# Substitutions in a nanobody against a DUF433 protein

The target is a DUF433 domain-containing protein, and the site is formed mostly by its loops.

Target sequence: MREDLLKRIETNPKVMLGKPVIRGTRLTVEIILEKLSSGMTPEEIQMEYPFIQADDIRAALLYASEFLSLTGEYTIN

Starting nanobody: QVQLQESGGGLEQPGGSLRLSCATSGVILDDWVTGWYRQAPGKQRELVATFGLGDYIDYADFVEGRFTISRDNAKNTVYLQMNGLRPEDTAVYYCHAFFQSDDQSDFDSYWGQGTQVTVSS

This is the structural model for those sequences.
């Protein structure tokens, strides 16, 4: 579940200067977090970005959580 | 100037097949996220399939390998091949195209008019 969820997040230097995005899109984890922090619900985010699934939003949150933890590693093994 | 026009819906029997087409104009398919969505009466619109950047394709779990999204850039058309149709696939199917600028400050979102798919019970 956690590893499968993190696979929804992609980093590629040629996409958004390497910022983490939802795979196959230009929608950054950063923007998803900003929308949530402004009071948007997941449902409202999905209405604005119809290609986003609920698990994409969960993946963005998990990615941010992993980024903030311990050693700064983003890959779990 | 951006236009999406769906076609190919109709009435089918369970186990049957349909191919939906979305003719696009004003859309650059390589730069836009496109996809198919459906809405059954009394239900919320739900994602069926997306054709993302870098040719990344994704499907909703309920598709279970029965549908295939594809596109033909020369014809500016996105397709949904629907096989193994079930009564629960009955819905209006919508094409959607989405563009977001690199700095995330602007986006364009367009929907087609929808095409009815009805699978007899």
């Amino acid at each position: 579940m956690r590893e499968d969820l993190l696979k929804r997040i992609e980093t590629n230097p040629k996409v958004m200067l390497g910022k983490p995005v939802i795979r196959g899109t230009r929608l950054t984890v950063e923007i998803i977090l900003e929308k949530l922090s402004s009071g948007m619900t997941p449902e409202e985010i999905q209405m604005e970005y119809p290609f986003i699934q609920a698990d994409d939003i969960r993946a963005a949150l998990l990615y941010a959580s992993e980024f903030l933890s311990l050693t700064g590693e983003y890959t779990i093994n | 100037q951006v236009q999406l026009q769906e076609s190919g819906g109709g009435l089918e029997q369970p186990g049957g097949s349909l191919r939906l087409s979305c003719a696009t104009s004003g859309v650059i398919l390589d730069d836009w996220v496109t996809g198919w969505y459906r809405q059954a009466p009394g239900k919320q619109r739900e994602l069926v399939a997306t054709f993302g950047l870098g040719d990344y394709i994704d499907y909703a779990d309920f598709v279970e390998g029965r549908f295939t999204i594809s596109r033909d850039n020369a014809k500016n058309t996105v397709y949904l091949q629907m096989n193994g149709l079930r009564p629960e696939d009955t819905a209006v199917y919508y094409c959607h195209a989405f563009f977001q600028s690199d700095d995330q400050s602007d986006f364009d979102s367009y929907w087609g008019q929808g095409t009815q798919v009805t699978v007899s019970s």

The site includes target loop residues Met16, Arg23 to Leu27 and Tyr49 to Gln53, plus helical Arg8, Glu48 and Asp56. Numbering is sequential along each chain, not an antibody scheme, and all substitutions are in the binder. Structures and outcomes alike come from computation, not experiment. Each mutant is built from and compared with the current lead, initially the starting nanobody.

## Mutant 1

Q: How would F99M change the interaction with the target?

A: It likely wouldn't change it. In CDR3, Phe99 has no lasting target contact and methionine only grazes target Arg26, so the current lead stands.

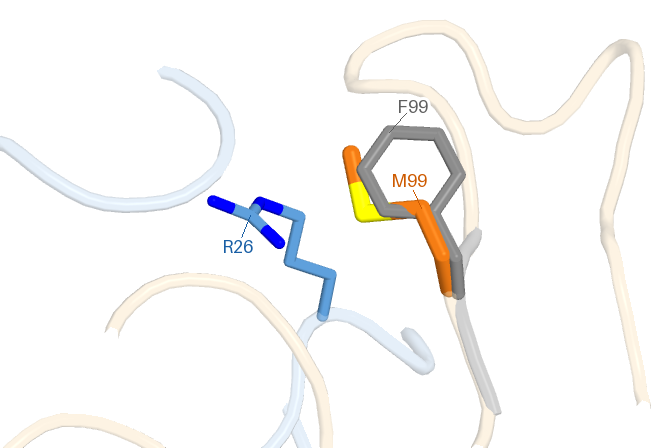
F99M near target Arg26, with the old side chain gray, the new one orange and target residues blue. Here and below, any dashes link polar atoms that lie close in one sampled model; only those that persist from model to model count as bonds in the text.

## Mutant 2

Q: Is binding diminished in the V33I mutant?

A: No; it is predicted to be enhanced, and V33I is carried forward. Both side chains at this CDR1 position rest against target Thr25 and Phe51, where isoleucine's extra carbon may fill space better. Binder Asp58 gains a salt bridge to target Arg8, though it also nears the like-charged target Asp56. Binder Tyr59 gains a backbone hydrogen bond to target Gln53, while binder Gln104 leaves target Ile31.

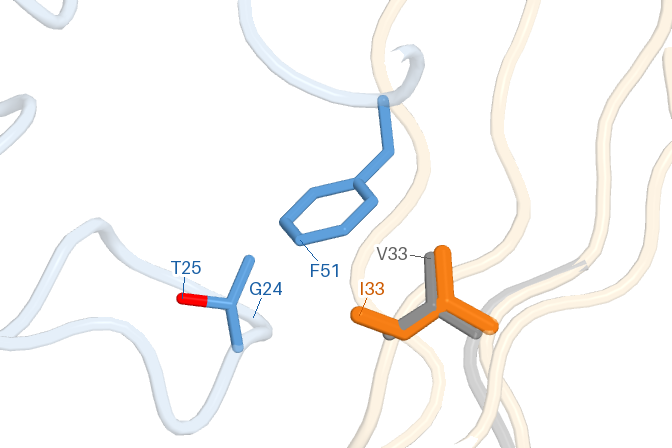
V33I beside target Gly24, Thr25 and Phe51.

## Mutant 3

Q: Does binding survive Y59K intact?

A: Yes, and predicted binding improves, so Y59K joins the current lead. Either residue at this CDR2 position hydrogen-bonds to target Gln53 through its backbone, leaving the gain unexplained by contacts.

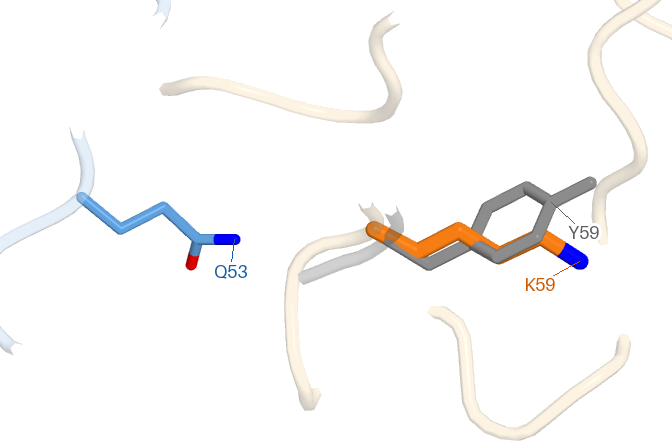
Y59K beside target Gln53.

## Mutant 4

Q: Is binding impaired by D102E?

A: No, it is predicted to be preserved. In CDR3, aspartate's salt bridge with target Arg26 gives way to simple packing by the longer glutamate, suggesting the bridge is dispensable. Asp102 stays.

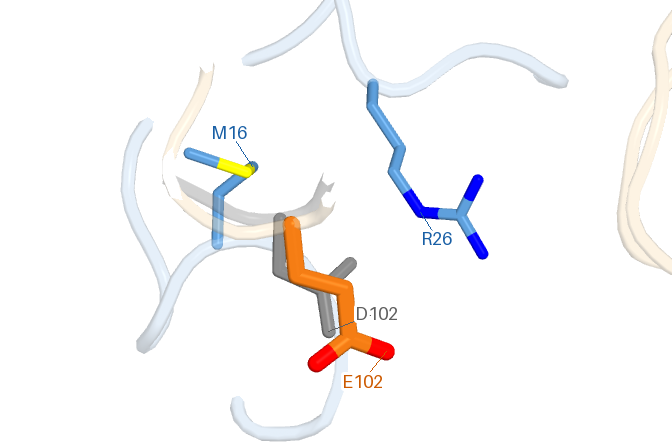
D102E with target Met16 and Arg26.

## Mutant 5

Q: How would D102R change the interaction?

A: It likely wouldn't, and it is not adopted. Arginine lies against target Arg26 without the salt bridge. Binder Asp31 now pairs with that target residue and binder Gln100 touches it, perhaps offsetting the charge reversal.

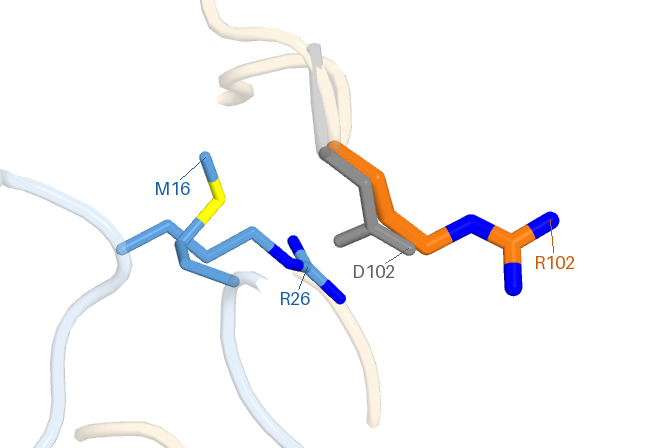
D102R with target Met16 and Arg26.

## Mutant 6

Q: Is binding diminished in the Y56W mutant?

A: No, modelled binding is undiminished. Either aromatic ring in CDR2 covers target Arg23 and Gly24. The larger one brings no evident benefit, so Tyr56 stays.

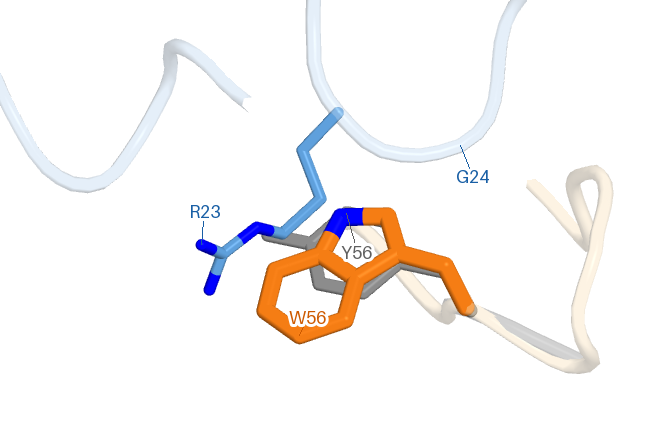
Y56W against target Arg23 and Gly24.

## Mutant 7

Q: Does binding survive Q104G/F107D intact?

A: Yes, it is predicted to improve, and both CDR3 substitutions enter the current lead. Gln104 contacts target Met16 and hydrogen-bonds to the target's Arg26 backbone, whereas glycine merely brushes Met16. Phe107 leans on target Glu48, whereas aspartate just reaches target Tyr49.

Meanwhile, target Arg26 gains a salt bridge from binder Asp31, plus packing and a hydrogen bond to its backbone from binder Gln100. Removing bulk may let the loop settle better, but neither substitution can be credited alone.

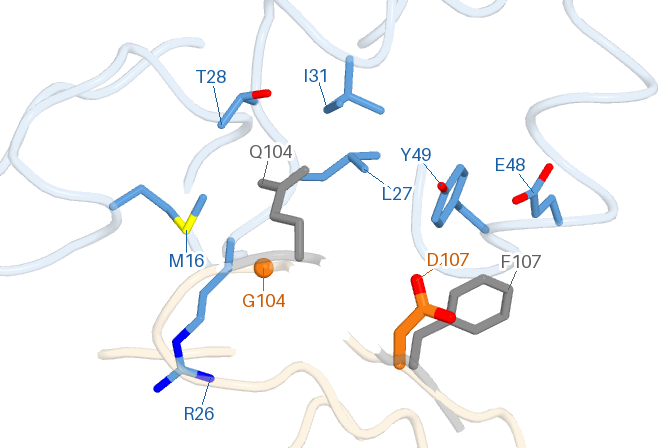
Q104G/F107D with target residues including Met16, Arg26, Glu48 and Tyr49.

## Mutant 8

Q: Is binding impaired by Y56L?

A: Yes, predicted binding is impaired, so Tyr56 stays. Leucine still touches target Arg23 and Gly24, but binder Tyr37 loses its hydrogen bond to the target's Pro50 backbone, and binder Asp58 its bridge to target Arg8. Since tryptophan is tolerated, a flat ring may help seat the binder.

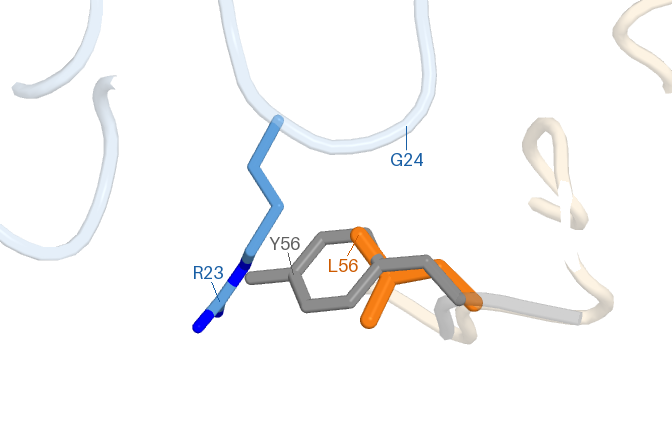
Y56L against target Arg23 and Gly24.

## Mutant 9

Q: How would D31N change the interaction?

A: It likely wouldn't change it. In CDR1, Asp31 holds target Arg26 by a salt bridge and a backbone hydrogen bond. Neutral asparagine still makes a hydrogen bond, which apparently suffices. The current lead keeps aspartate.

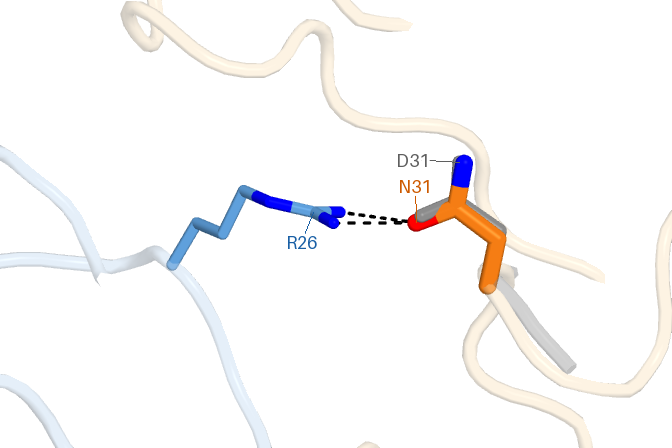
D31N beside target Arg26.

## Mutant 10

Q: Is binding diminished in the Y56W/F98A mutant?

A: No, it is computed to be undiminished, and the current lead stands. Tryptophan keeps tyrosine's contacts with target Arg23 and Gly24. Trimming Phe98 in CDR3 gives up target Tyr49 but retains target Phe51, which binder Gln100 now also touches, possibly compensating.

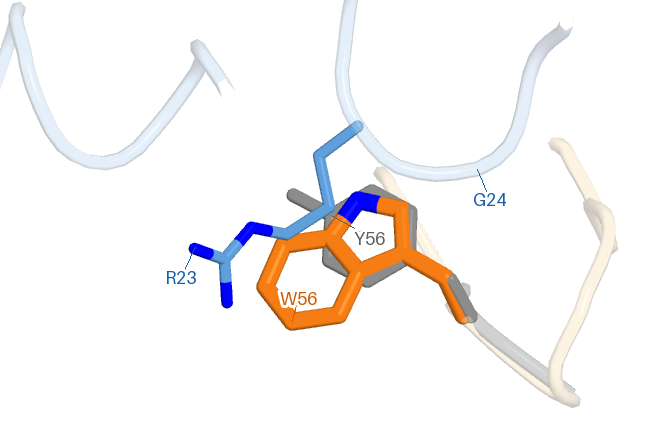
Y56W against target Arg23 and Gly24.

## Mutant 11

Q: Does binding survive D102Y intact?

A: Yes, it is predicted to stay intact. Tyrosine trades the salt bridge with target Arg26 for packing and is not adopted. Acidic, basic and aromatic residues fare alike here, so charge seems unimportant.

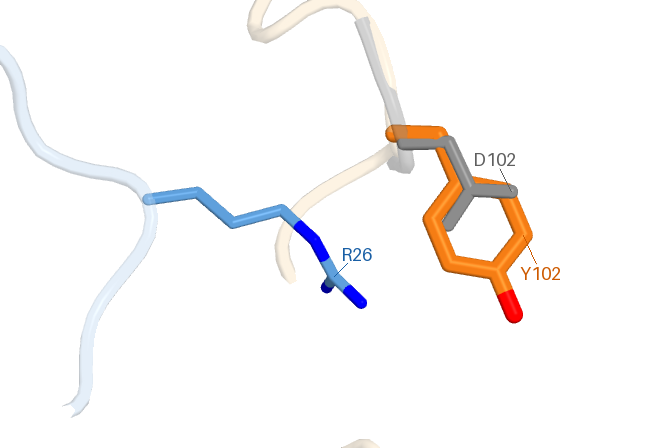
D102Y beside target Arg26.

## Mutant 12

Q: Is binding impaired by K59S?

A: No, modelled binding is preserved. Serine keeps the backbone hydrogen bond to target Gln53, suggesting that lysine's length and charge are unnecessary. With nothing gained, Lys59 stays.

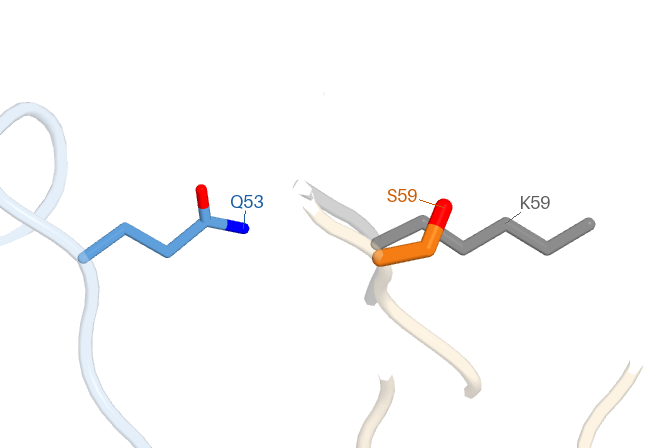
K59S beside target Gln53.

## Mutant 13

Q: How would K59N/G104F change the interaction?

A: It is predicted to weaken it, and the pair is dropped. Asn59 retains the backbone bond to target Gln53. Where Gly104 only skims target Met16, phenylalanine contacts target Arg26, Leu27, Ile31 and Tyr49, and binder Asp31 loses its bridge to target Arg26. The ring may crowd this patch, though its effect is not isolated.

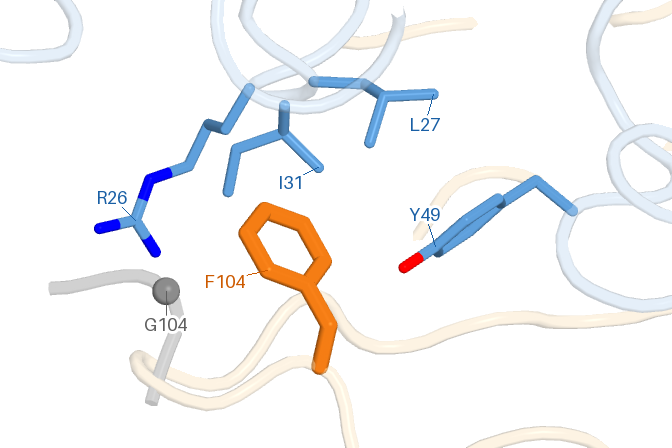
G104F among target Arg26, Leu27, Ile31 and Tyr49, with the old binder overlaid on the new pose.

## Mutant 14

Q: Is binding diminished in the G52D mutant?

A: Yes, predicted binding is greatly diminished, so Gly52 stays. This CDR2 glycine hardly meets target Gly24, while aspartate presses against it. Binder Tyr56 gains a hydrogen bond to target Arg23, but binder Tyr37, Thr50 and Asp58 respectively lose their hydrogen bond to target Pro50, packing with target Phe51 and bridge to target Arg8. There is probably little room for a charged side chain.

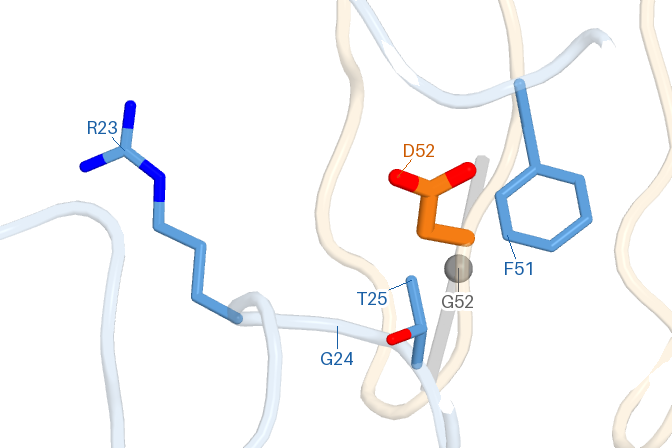
G52D with target Arg23, Gly24, Thr25 and Phe51.

## Mutant 15

Q: Does binding survive D58R intact?

A: No, it is predicted to weaken, and Asp58 stays. In CDR2, aspartate bridges to target Arg8 and hydrogen-bonds to target Gln53. Arginine instead pairs with target Asp56 and bonds to the target's Arg23 backbone.

Binder Leu47 and Lys59 lose hold of target Gln53, binder Thr50 leaves target Phe51, and binder Asp107 nears the like-charged target Glu48. These costs apparently outweigh the new salt bridge.

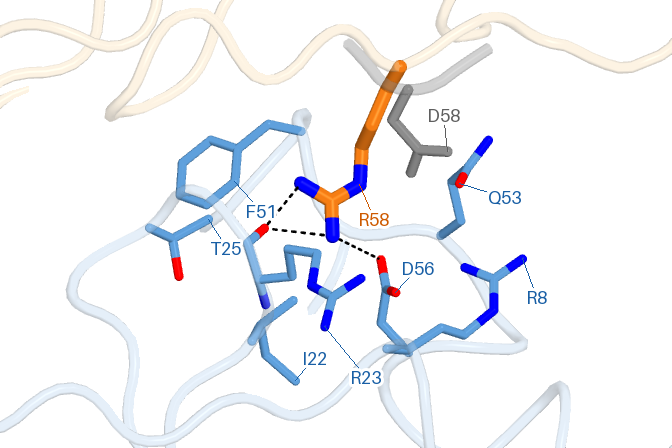
D58R with target residues including Arg8, Arg23, Gln53 and Asp56.

## Mutant 16

Q: Is binding impaired by D58Y/D102N?

A: Yes, computed binding is impaired, and neither is kept. Tyr58 touches and hydrogen-bonds to target Gln53 but forfeits the bridge to target Arg8, while Asn102 replaces the bridge to target Arg26 with a hydrogen bond. Binder Tyr56 gains a bond to target Arg23, but binder Leu47 and Lys59 release target Gln53. Given the tolerance at position 102, D58Y is the likelier cause.

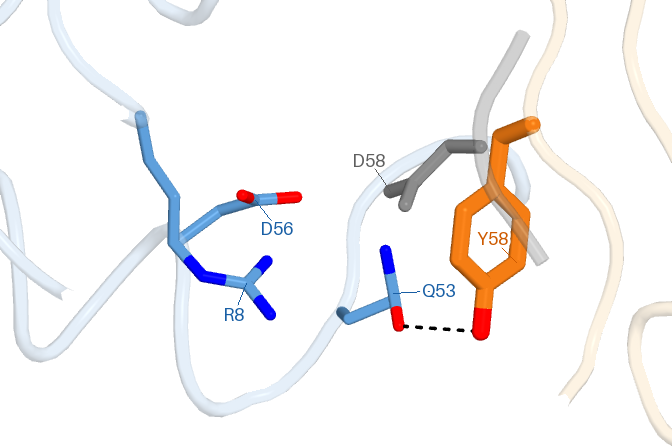
D58Y with target Arg8, Gln53 and Asp56.

## Mutant 17

Q: How would L53F/K59P change the interaction?

A: It is expected to weaken it, so the current lead stands. In CDR2, Phe53 keeps leucine's contacts with target Gly24 to Arg26, including the backbone hydrogen bond, and adds target Val15. Pro59, which has no backbone NH, loses the bond to target Gln53. Binder Leu47 also leaves target Phe51, and binder Asp58 loses its bridge to target Arg8. Proline is a plausible cause, but is not tested alone.

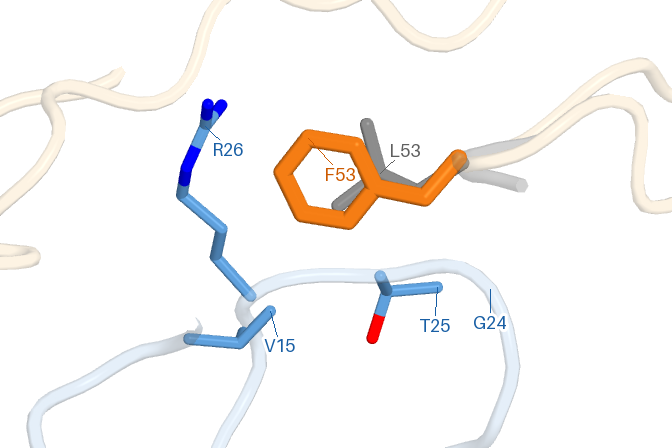
L53F with target Val15, Gly24, Thr25 and Arg26.

## Mutant 18

Q: Is binding diminished in the D58E mutant?

A: Yes, it is predicted to be diminished, and Asp58 stays. Glutamate keeps the bonds to target Arg8 and Gln53, adding packing with the latter, and binder Tyr56 gains a bond to target Arg23. However, binder Tyr37 and Lys59 lose their hydrogen bonds to target Pro50 and Gln53, and binder Thr50 leaves target Phe51. The extra length may displace the binder.

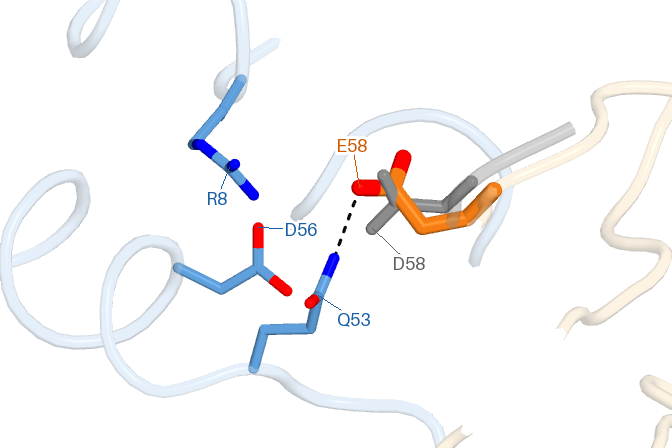
D58E with target Arg8, Gln53 and Asp56.

## Mutant 19

Q: Does binding survive I33S/D107L intact?

A: No, predicted binding weakens sharply, and the pair is dropped. In the current lead, Ile33 rests on target Thr25 and Phe51, while Asp107 grazes target Tyr49. The mutant cannot be placed reliably, so its contacts are unknown. Small, polar serine may remove important packing, but D107L could also contribute.

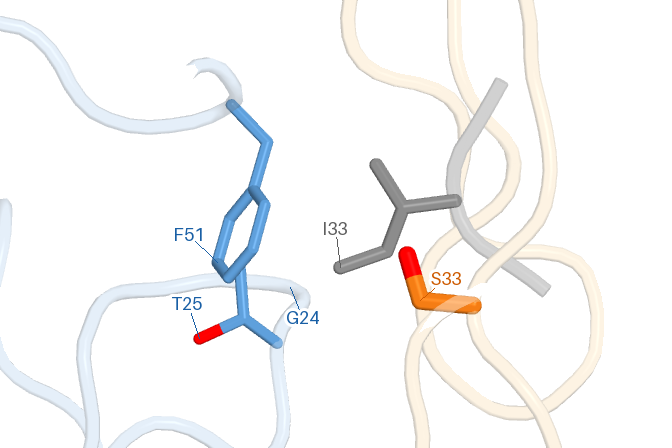
I33S with target Gly24, Thr25 and Phe51.

## What the target wants

The best design carries V33I/Y59K/Q104G/F107D. It is predicted to bind far better than the starting nanobody, with a confidently modelled interface.

Final sequence: QVQLQESGGGLEQPGGSLRLSCATSGVILDDWITGWYRQAPGKQRELVATFGLGDYIDKADFVEGRFTISRDNAKNTVYLQMNGLRPEDTAVYYCHAFFQSDDGSDDDSYWGQGTQVTVSS

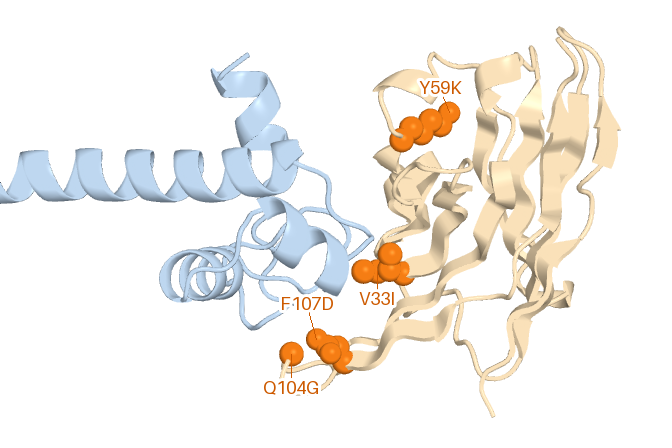
The final complex, with the target pale blue, the binder pale orange and side chains that differ from the start as orange spheres.

The predictions favor a binder that grips two target loops. Binder Ile33, Tyr37, Leu47, Thr50, His96 and Trp111 surround target Pro50 and Phe51, while binder Leu53 and Tyr56 cover target Arg23 to Arg26.

On the binder, they favor hydrophobic isoleucine at 33, glycine at 52, an aromatic ring at 56 and the short acid aspartate at 58. Lysine or serine suits 59, where the backbone makes the contact, and Gly104 with Asp107 is favored as a pair. Positions 31, 99 and 102 tolerate the substitutions tried.

They disfavor aspartate at 52, leucine at 56 and longer side chains at 58, even an acidic one. Serine at 33, proline at 59 and a bulky ring at 104 also look best avoided, although that evidence comes only from paired substitutions.